Client: An exposed tyrosine stands on a strand in the binding site of my target, a bacterial PAC domain-containing protein. How does a helical minibinder fit beside it?

The target sequence: MDILSSVMSMKLDLYGQMDTQDPDTGAIKKEWNYIDTIYCSAKGLISNTISARSSDRQLLDNRYKNEQFIQIRTIEKLNMRHKIKNLRNKENKYIWTELDYPTETPTVFEIVGVTPITDPFGTIIGYNSTAKRSENQEIGI

The starting binder: SDERQLRLLTEPFRPFARGARTPEAQRRAGREFLQLMASLYQPPPPEYTDADADALLEAARRLQ

This is the structural model for those sequences.
């Protein structure tokens, strides 16, 4: 058994923001470039964990569809200049998707917080990241 | 890449296995470490074997 895949049950594609200059015009533009595919685990966060204020589930459900949050655990440290796409399980099934009938595409998330995980002796053994659904679902332009 | 993530996995393993001086102790540390790490990502973690520990030990030696 591959020890890396045996430890972590999911994968994601990591994208980073890069400022590039158009060689013809000199204009600076933000581009999102693929960095790596990394192993992880991820789970959805319930609304009252994120909100802490309101429990009107009907209104919160509509609002949270546009502010969906997940928790991601990785060995590699992420940062708030990262976006994540193609979160998938061991069977390569995408877990979070956007339906624009008839097309279904994997949801893009952006990192909003990162906390290290330590063992009892203070050794860093991984990272917890909070990610939210990105307002811009396009990557790689 | 897998290589970089494997390197990141082995880094905390080395201090975890400090003091394991026999092959048997090293294998036990390997299984225990993999169990610890997997418990962070997938409860319940899988049961790890001596072959799994040997792979971790070889990766730790190769990637230092």
């Amino acid at each position: 058994m591959d020890i890396l895949s045996s430890v972590m049950s999911m994968k994601l594609d990591l994208y980073g923001q890069m400022d590039t200059q158009d060689p013809d015009t000199g204009a600076i533009k933000k581009e999102w470039n693929y960095i790596d595919t990394i192993y992880c685990s991820a789970k959805g966060l319930i609304s009252n964990t994120i909100s802490a204020r309101s429990s009107d589930r009907q209104l919160l459900d509509n609002r949270y569809k546009n502010e969906q949050f997940i928790q991601i655990r990785t060995i590699e440290k992420l940062n708030m200049r990262h976006k994540i796409k193609n979160l998938r399980n061991k069977e390569n099934k995408y877990i979070w998707t956007e339906l624009d009938y008839p097309t279904e595409t994997p949801t893009v998330f952006e990192i909003v917080g990162v906390t290290p995980i330590t063992d009892p002796f203070g050794t860093i053994i991984g990272y917890n990241s909070t990610a939210k659904r990105s307002e811009n679902q396009e990557i790689g332009i | 890449s897998d290589e970089r993530q494997l390197r990141l996995l082995t880094e905390p393993f080395r201090p975890f296995a400090r003091g394991a001086r026999t092959p048997e102790a090293q294998r036990r540390a390997g299984r225990e470490f993999l169990q610890l790490m997997a418990s962070l990502y997938q409860p319940p973690p899988p049961e790890y074997t001596d072959a799994d520990a040997d792979a971790l030990l070889e990766a730790a030696r190769r990637l230092q």

Consultant: The binder's first helix lies by that tyrosine, target Y39, while its second reaches target V7, R73 and I125. These structures and binding effects are model predictions, so experiments could disagree. Changed positions are always the binder's, and the residues they touch are the target's.

Client: What do Y to R at position 41 and A to G at position 55 do to binding? Y41 contacts V7, M8, S41 and R73 and hydrogen-bonds to the T74 backbone; A55 grazes I3.

Consultant: They greatly weaken predicted binding. R41 keeps V7 and M8 but loses the rest and brings positive charge near target K90, probably a poor trade for the ring. G55 makes no lasting contact.

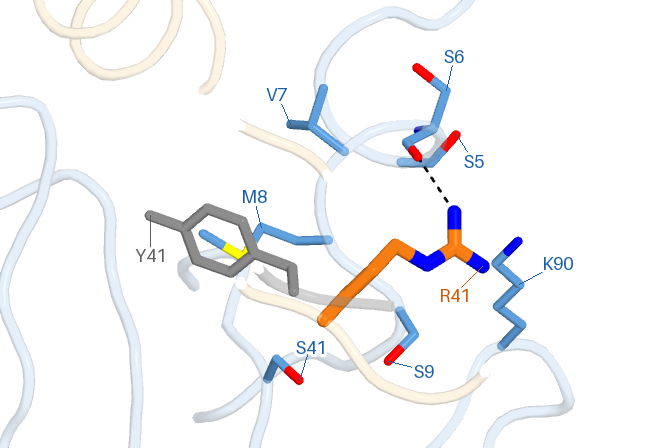
Y to R at position 41 near target V7, M8 and K90, with old side chains gray, new ones orange and target residues blue. In every panel, a dashed line is a polar contact in that particular model; the discussion ignores those that don't recur across predictions.

Client: Do D to A at position 2 and L to E at position 40 give a stronger partner? Binder D2 touches L4 near the target's own D2; L40 rests on I117 and I125, its backbone bonded to R73.

Consultant: No, a far weaker one is predicted, with no reliable placement. A carboxylate against those isoleucines is a plausible cause.

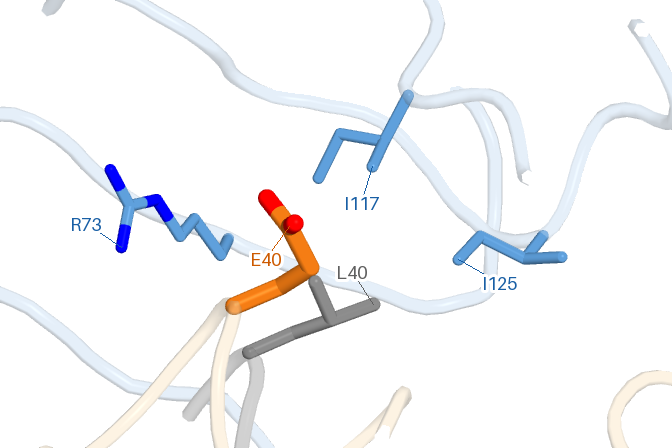
L to E at position 40, with target R73, I117 and I125.

Client: Should I expect a gain or loss from L to M at position 6, A to Q at 38, L to I at 40 and Y to L at 48? L6 touches I3, A38 skims S6 and V7, L40 covers I117 and I125, and Y48 hydrogen-bonds to S6.

Consultant: Likely a large loss, and no trustworthy complex emerges. Leucine lacks the hydroxyl of Y48, and glutamine may crowd position 38.

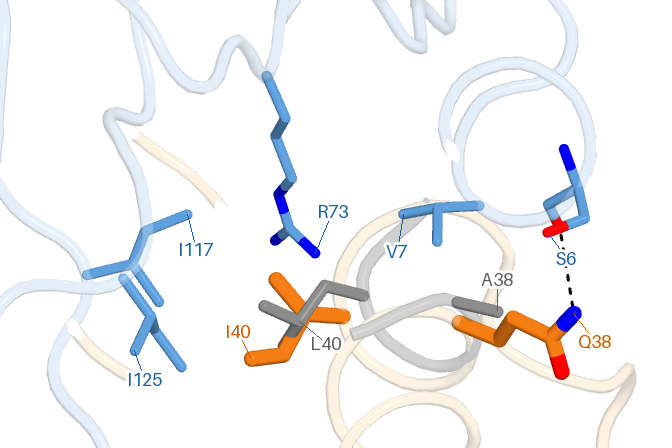
L to I at position 40 and A to Q at 38, with target S6, V7, I117 and I125.

Client: With L to M at position 9 and P to Q at 12, is binding tightened or loosened? L9 meets I3 and I75; P12 meets I125.

Consultant: Greatly loosened, by the look of the prediction, which finds no dependable fit. Flexible side chains may suit these nonpolar surfaces poorly.

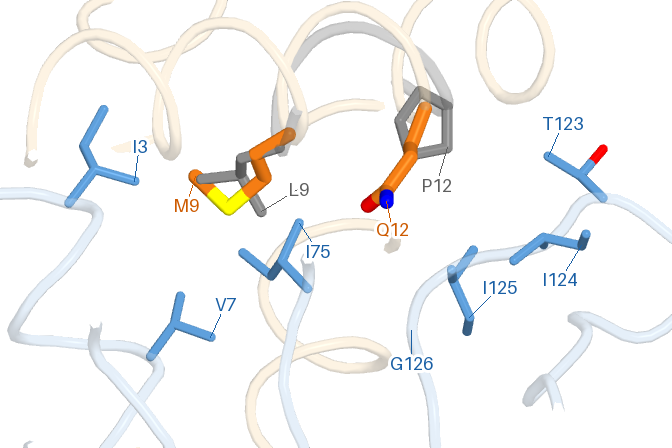
L to M at position 9 and P to Q at 12, with target I3, I75 and I125.

Client: What does R to L at position 4 do? R4 forms salt bridges with D36 and E76.

Consultant: It weakens predicted binding. The leucine only brushes E76, which suggests that this acidic patch favors a positive partner.

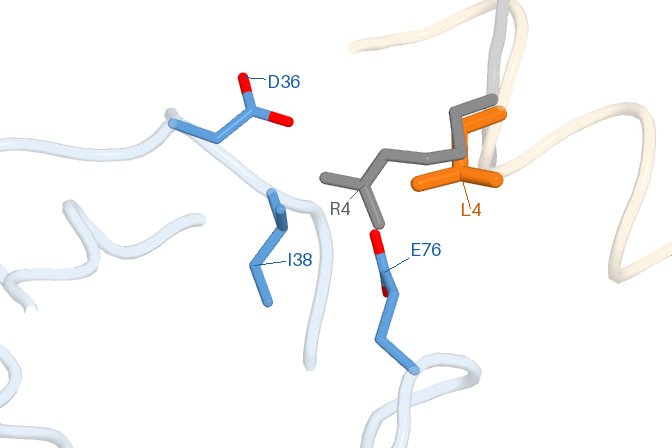
R to L at position 4, with target D36, I38 and E76.

Client: Do S to P at position 1 and P to S at 12 make a stronger partner? The S1 backbone hydrogen-bonds to D36, and P12 lies against I125.

Consultant: No, a weaker one in the model. S12 keeps I125 and bonds to the I124 backbone, but proline, a poor hydrogen-bond donor, loses the link to D36. Binder L6 and L56 also leave I3.

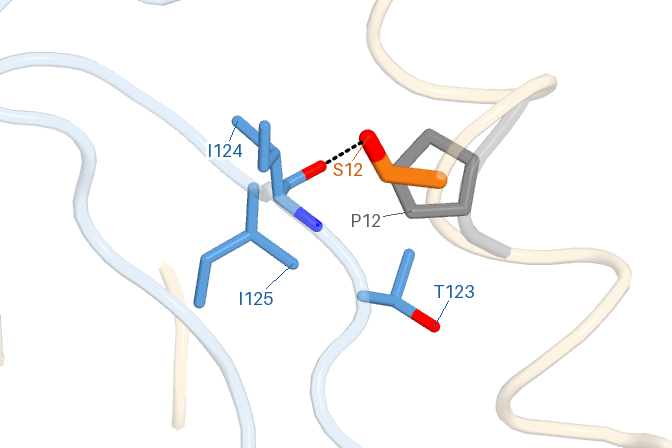
P to S at position 12, with target T123, I124 and I125.

Client: Is P to R at position 15 expected to keep, gain or lose binding? P15 has no persistent target contact.

Consultant: Likely to gain. R15 hydrogen-bonds to T123, although binder R4 loses its bridge to D36. The longer reach may help, as may removing proline from a helix. This design becomes the parent sequence.

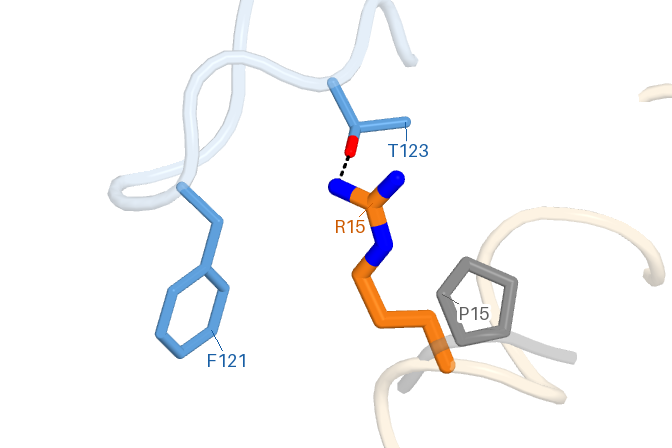
P to R at position 15, with target F121 and T123.

Client: Do D to E at position 2, L to F at 9, E to R at 24 and P to D at 43 tighten or loosen binding? Binder D2 touches L4 and L9 touches I75; the others make no steady contact.

Consultant: They tighten it, by the look of the prediction. E2 hydrogen-bonds to Y39, despite nearby target D2, and F9 spreads over I3, L4 and V7. R24 and D43 stay off the target. Greater reach and nonpolar coverage may both contribute, and all four changes enter the parent sequence.

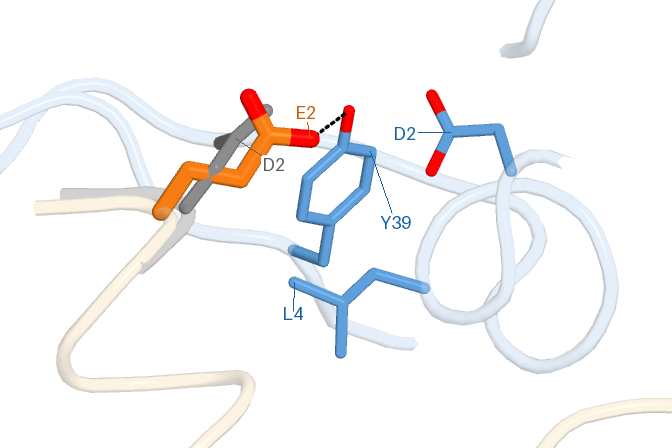
D to E at position 2, with target D2, L4 and Y39.

Client: What do P to Y at position 12 and L to T at 36 do? P12 still touches I125, while L36 has no regular partner.

Consultant: They strengthen predicted binding. Y12 spans I75 and I125 and hydrogen-bonds to the I75 backbone, while T36 stays clear. Binder F9 gains I75 and R4 regains D36. A ring with a polar tip seems well suited here, though the changes come together. Both carry forward.

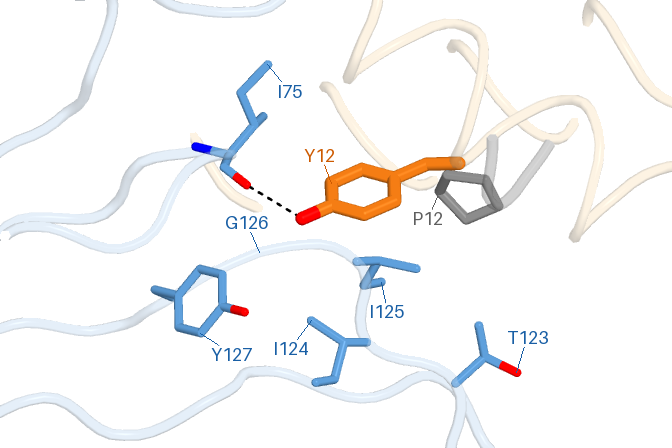
P to Y at position 12, with target I75, I125 and G126.

Client: Is the partner stronger with S to R at position 1, L to V at 34, A to I at 38 and Y to W at 41? S1 bonds to D36, L34 touches M1, A38 touches V7, and Y41 sits among V7, M8, S41, R73 and T74.

Consultant: No, it is computed to be far weaker, with no credible arrangement. Enlarging both 38 and 41 may overfill the space around target V7.

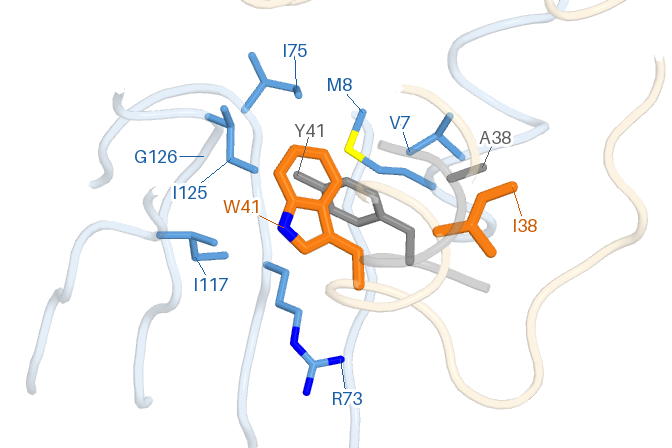
Y to W at position 41 and A to I at 38, with target V7, M8 and R73.

Client: What should I expect from Q to F at position 5 and L to I at 6? Q5 touches I38 and hydrogen-bonds to the T37 and Y39 backbone; L6 contacts I3 and L4.

Consultant: Likely a large loss of binding. F5 contacts L4, S5, M8, Y39 and I75, and I6 shifts to M1 and L4. Binder R4 loses E76. The added packing apparently cannot replace the polar links.

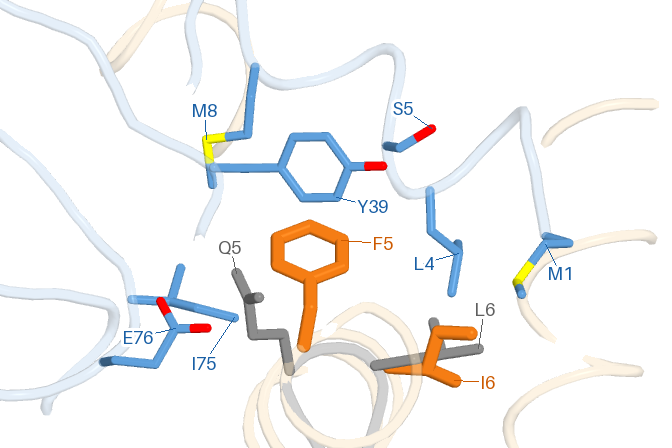
Q to F at position 5 and L to I at 6, with target M1, L4, Y39 and I75.

Client: Is binding tightened or loosened by E to Q at position 2, Q to E at 5, F to K at 9 and L to V at 56? E2 bonds to Y39, Q5 to the T37 and Y39 backbone; F9 covers I3, L4, V7 and I75; L56 grazes I3.

Consultant: Sharply loosened in the prediction, leaving the placement uncertain. Lysine would bring charge into a greasy patch, and glutamate lacks glutamine's hydrogen-bond donor.

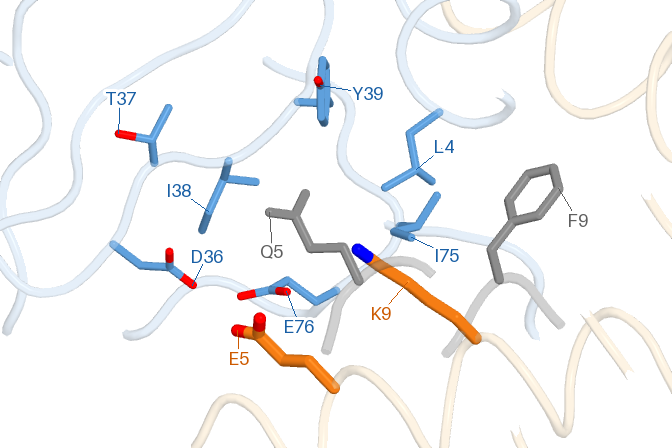
F to K at position 9 and Q to E at 5, overlaid on the earlier design's pose, with target L4, T37, Y39 and I75.

Client: What do L to M at position 34 and L to I at 40 do? L34 touches M1; L40 rests on I117 and I125 and bonds to R73 through its backbone.

Consultant: They weaken modelled binding. M34 moves to I3 and V7, I40 keeps the same partners, and binder E2 loses its bond to Y39. The contacts reveal no clear cause.

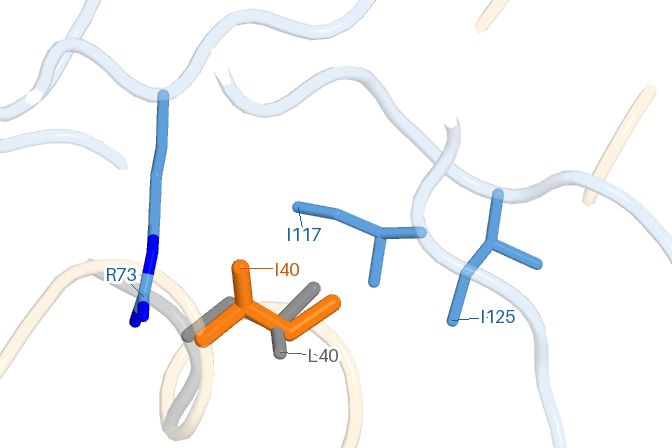
L to I at position 40, with target R73, I117 and I125.

Client: Do Y to I at position 12, L to Y at 40, Y to H at 48 and L to I at 56 give a stronger partner? Y12 holds I75 and I125, L40 holds R73, I117 and I125, Y48 meets M1 and S6, and L56 skims I3.

Consultant: No, a much weaker one is expected. Y40 keeps its partners, H48 bonds to S6 but leaves M1, and I56 settles on I3. I12 loses I75 entirely, which may be part of the cost.

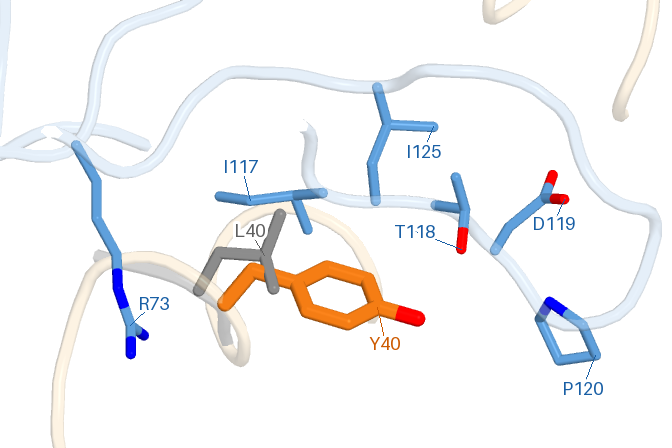
L to Y at position 40, with target R73, I117, P120 and I125.

Client: Does F to Y at position 9 keep, gain or lose binding? F9 lies against I3, L4, V7 and I75.

Consultant: It is likely to lose a great deal. Y9 touches the same residues, so the contacts do not explain it. Burying a hydroxyl among nonpolar side chains may be costly.

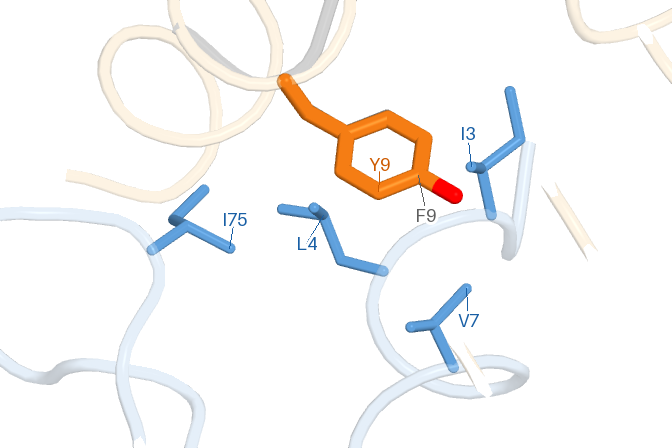
F to Y at position 9, with target I3, L4, V7 and I75.

Client: Is binding tightened or loosened by F to Y at position 9, Y to H at 12, L to I at 40 and Y to W at 41? These cover the I3 patch, I75 and I125, I117, and the stretch from V7 to T74, respectively.

Consultant: Greatly loosened, the model suggests. Y9 and I40 keep their partners, H12 loses I75, and W41 bonds to the backbone of R73 instead of T74. The change at 9 could suffice, given its effect alone.

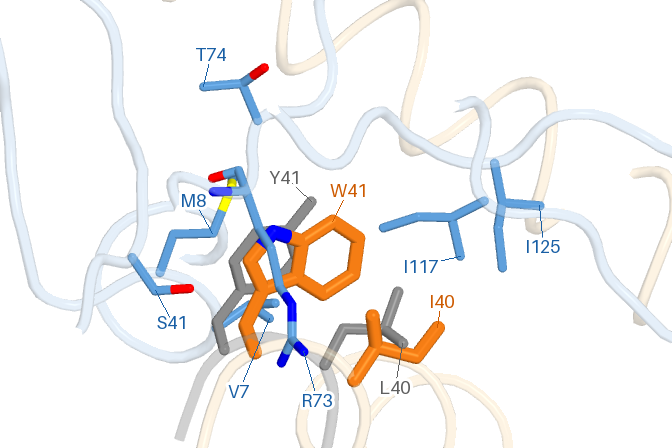
Y to W at position 41 and L to I at 40, with target V7, R73, T74 and I125.

Client: What does A to R at position 55 do? A55 just brushes M1 and I3.

Consultant: Nothing notable; predicted binding holds steady. R55 only grazes I3, so it is probably too peripheral to matter. The parent sequence stays.

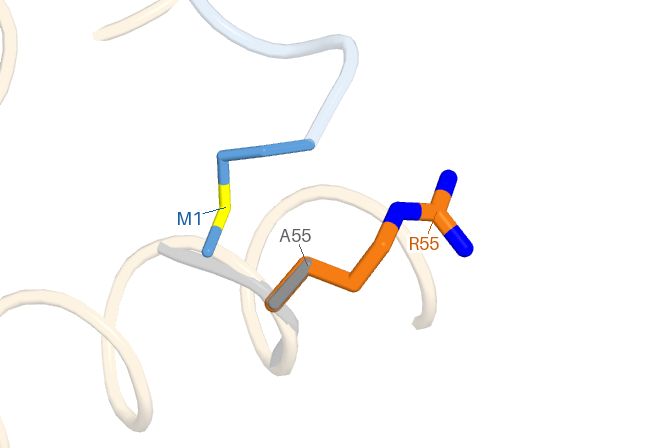
A to R at position 55, with target M1.

Client: Does F to E at position 9, where the ring covers I3, L4, V7 and I75, give a stronger partner?

Consultant: No, a far weaker one is predicted. E9 retains only L4, presumably because a charged group cannot replace that hydrophobic cover.

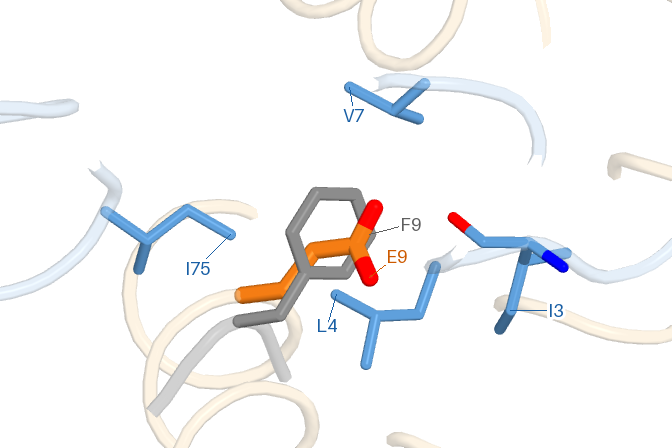
F to E at position 9, with target I3, L4, V7 and I75.

Client: What should I expect from S to D at position 1, F to R at 9, Y to F at 12 and L to F at 40? S1 bonds to D36, F9 covers the I3 patch, Y12 bonds to the I75 backbone, and L40 rests on I117 and I125.

Consultant: Likely a severe loss, with no convincing complex. Charge at 9 is again a suspect; F12 also lacks the hydroxyl, and D1 could repel target D36.

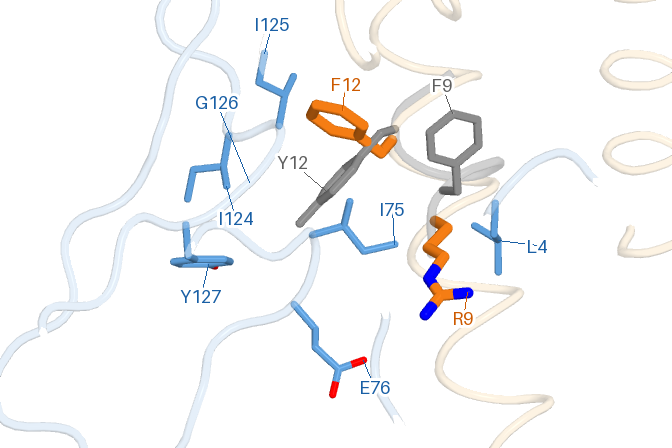
F to R at position 9 and Y to F at 12, overlaid on the earlier design's pose, with target L4, I75 and I125.

Client: Which design is best overall?

Consultant: The one that adds E2, F9, Y12, R15, R24, T36 and D43 to the start. Its interface is confidently modelled, and its predicted binding is far better.

Its sequence: SEERQLRLFTEYFRRFARGARTPRAQRRAGREFLQTMASLYQDPPPEYTDADADALLEAARRLQ

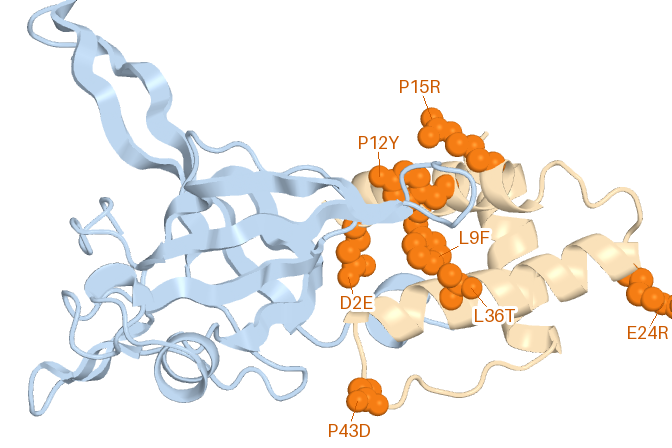
The whole final complex, target pale blue and binder pale orange, with side chains that differ from the start as orange spheres.

Client: So what does this target want?

Consultant: The predictions favor a hydrophobic center edged with polar links. Binder position 9 suits phenylalanine against target I3, L4, V7 and I75. Binder Y12 and Y41 combine ring packing with hydrogen bonds to the target backbone, and L40 covers target I117 and I125. At the edges, binder R4 pairs with target D36 and E76, Q5 bonds to the strand backbone, E2 reaches Y39, and R15 reaches T123.

The predictions argue against a hydroxyl or charge at position 9, and against leucine in place of R4. Replacing binder Q5, L40 or Y41, or enlarging A38, also looks unfavorable, though that evidence comes only from combined changes.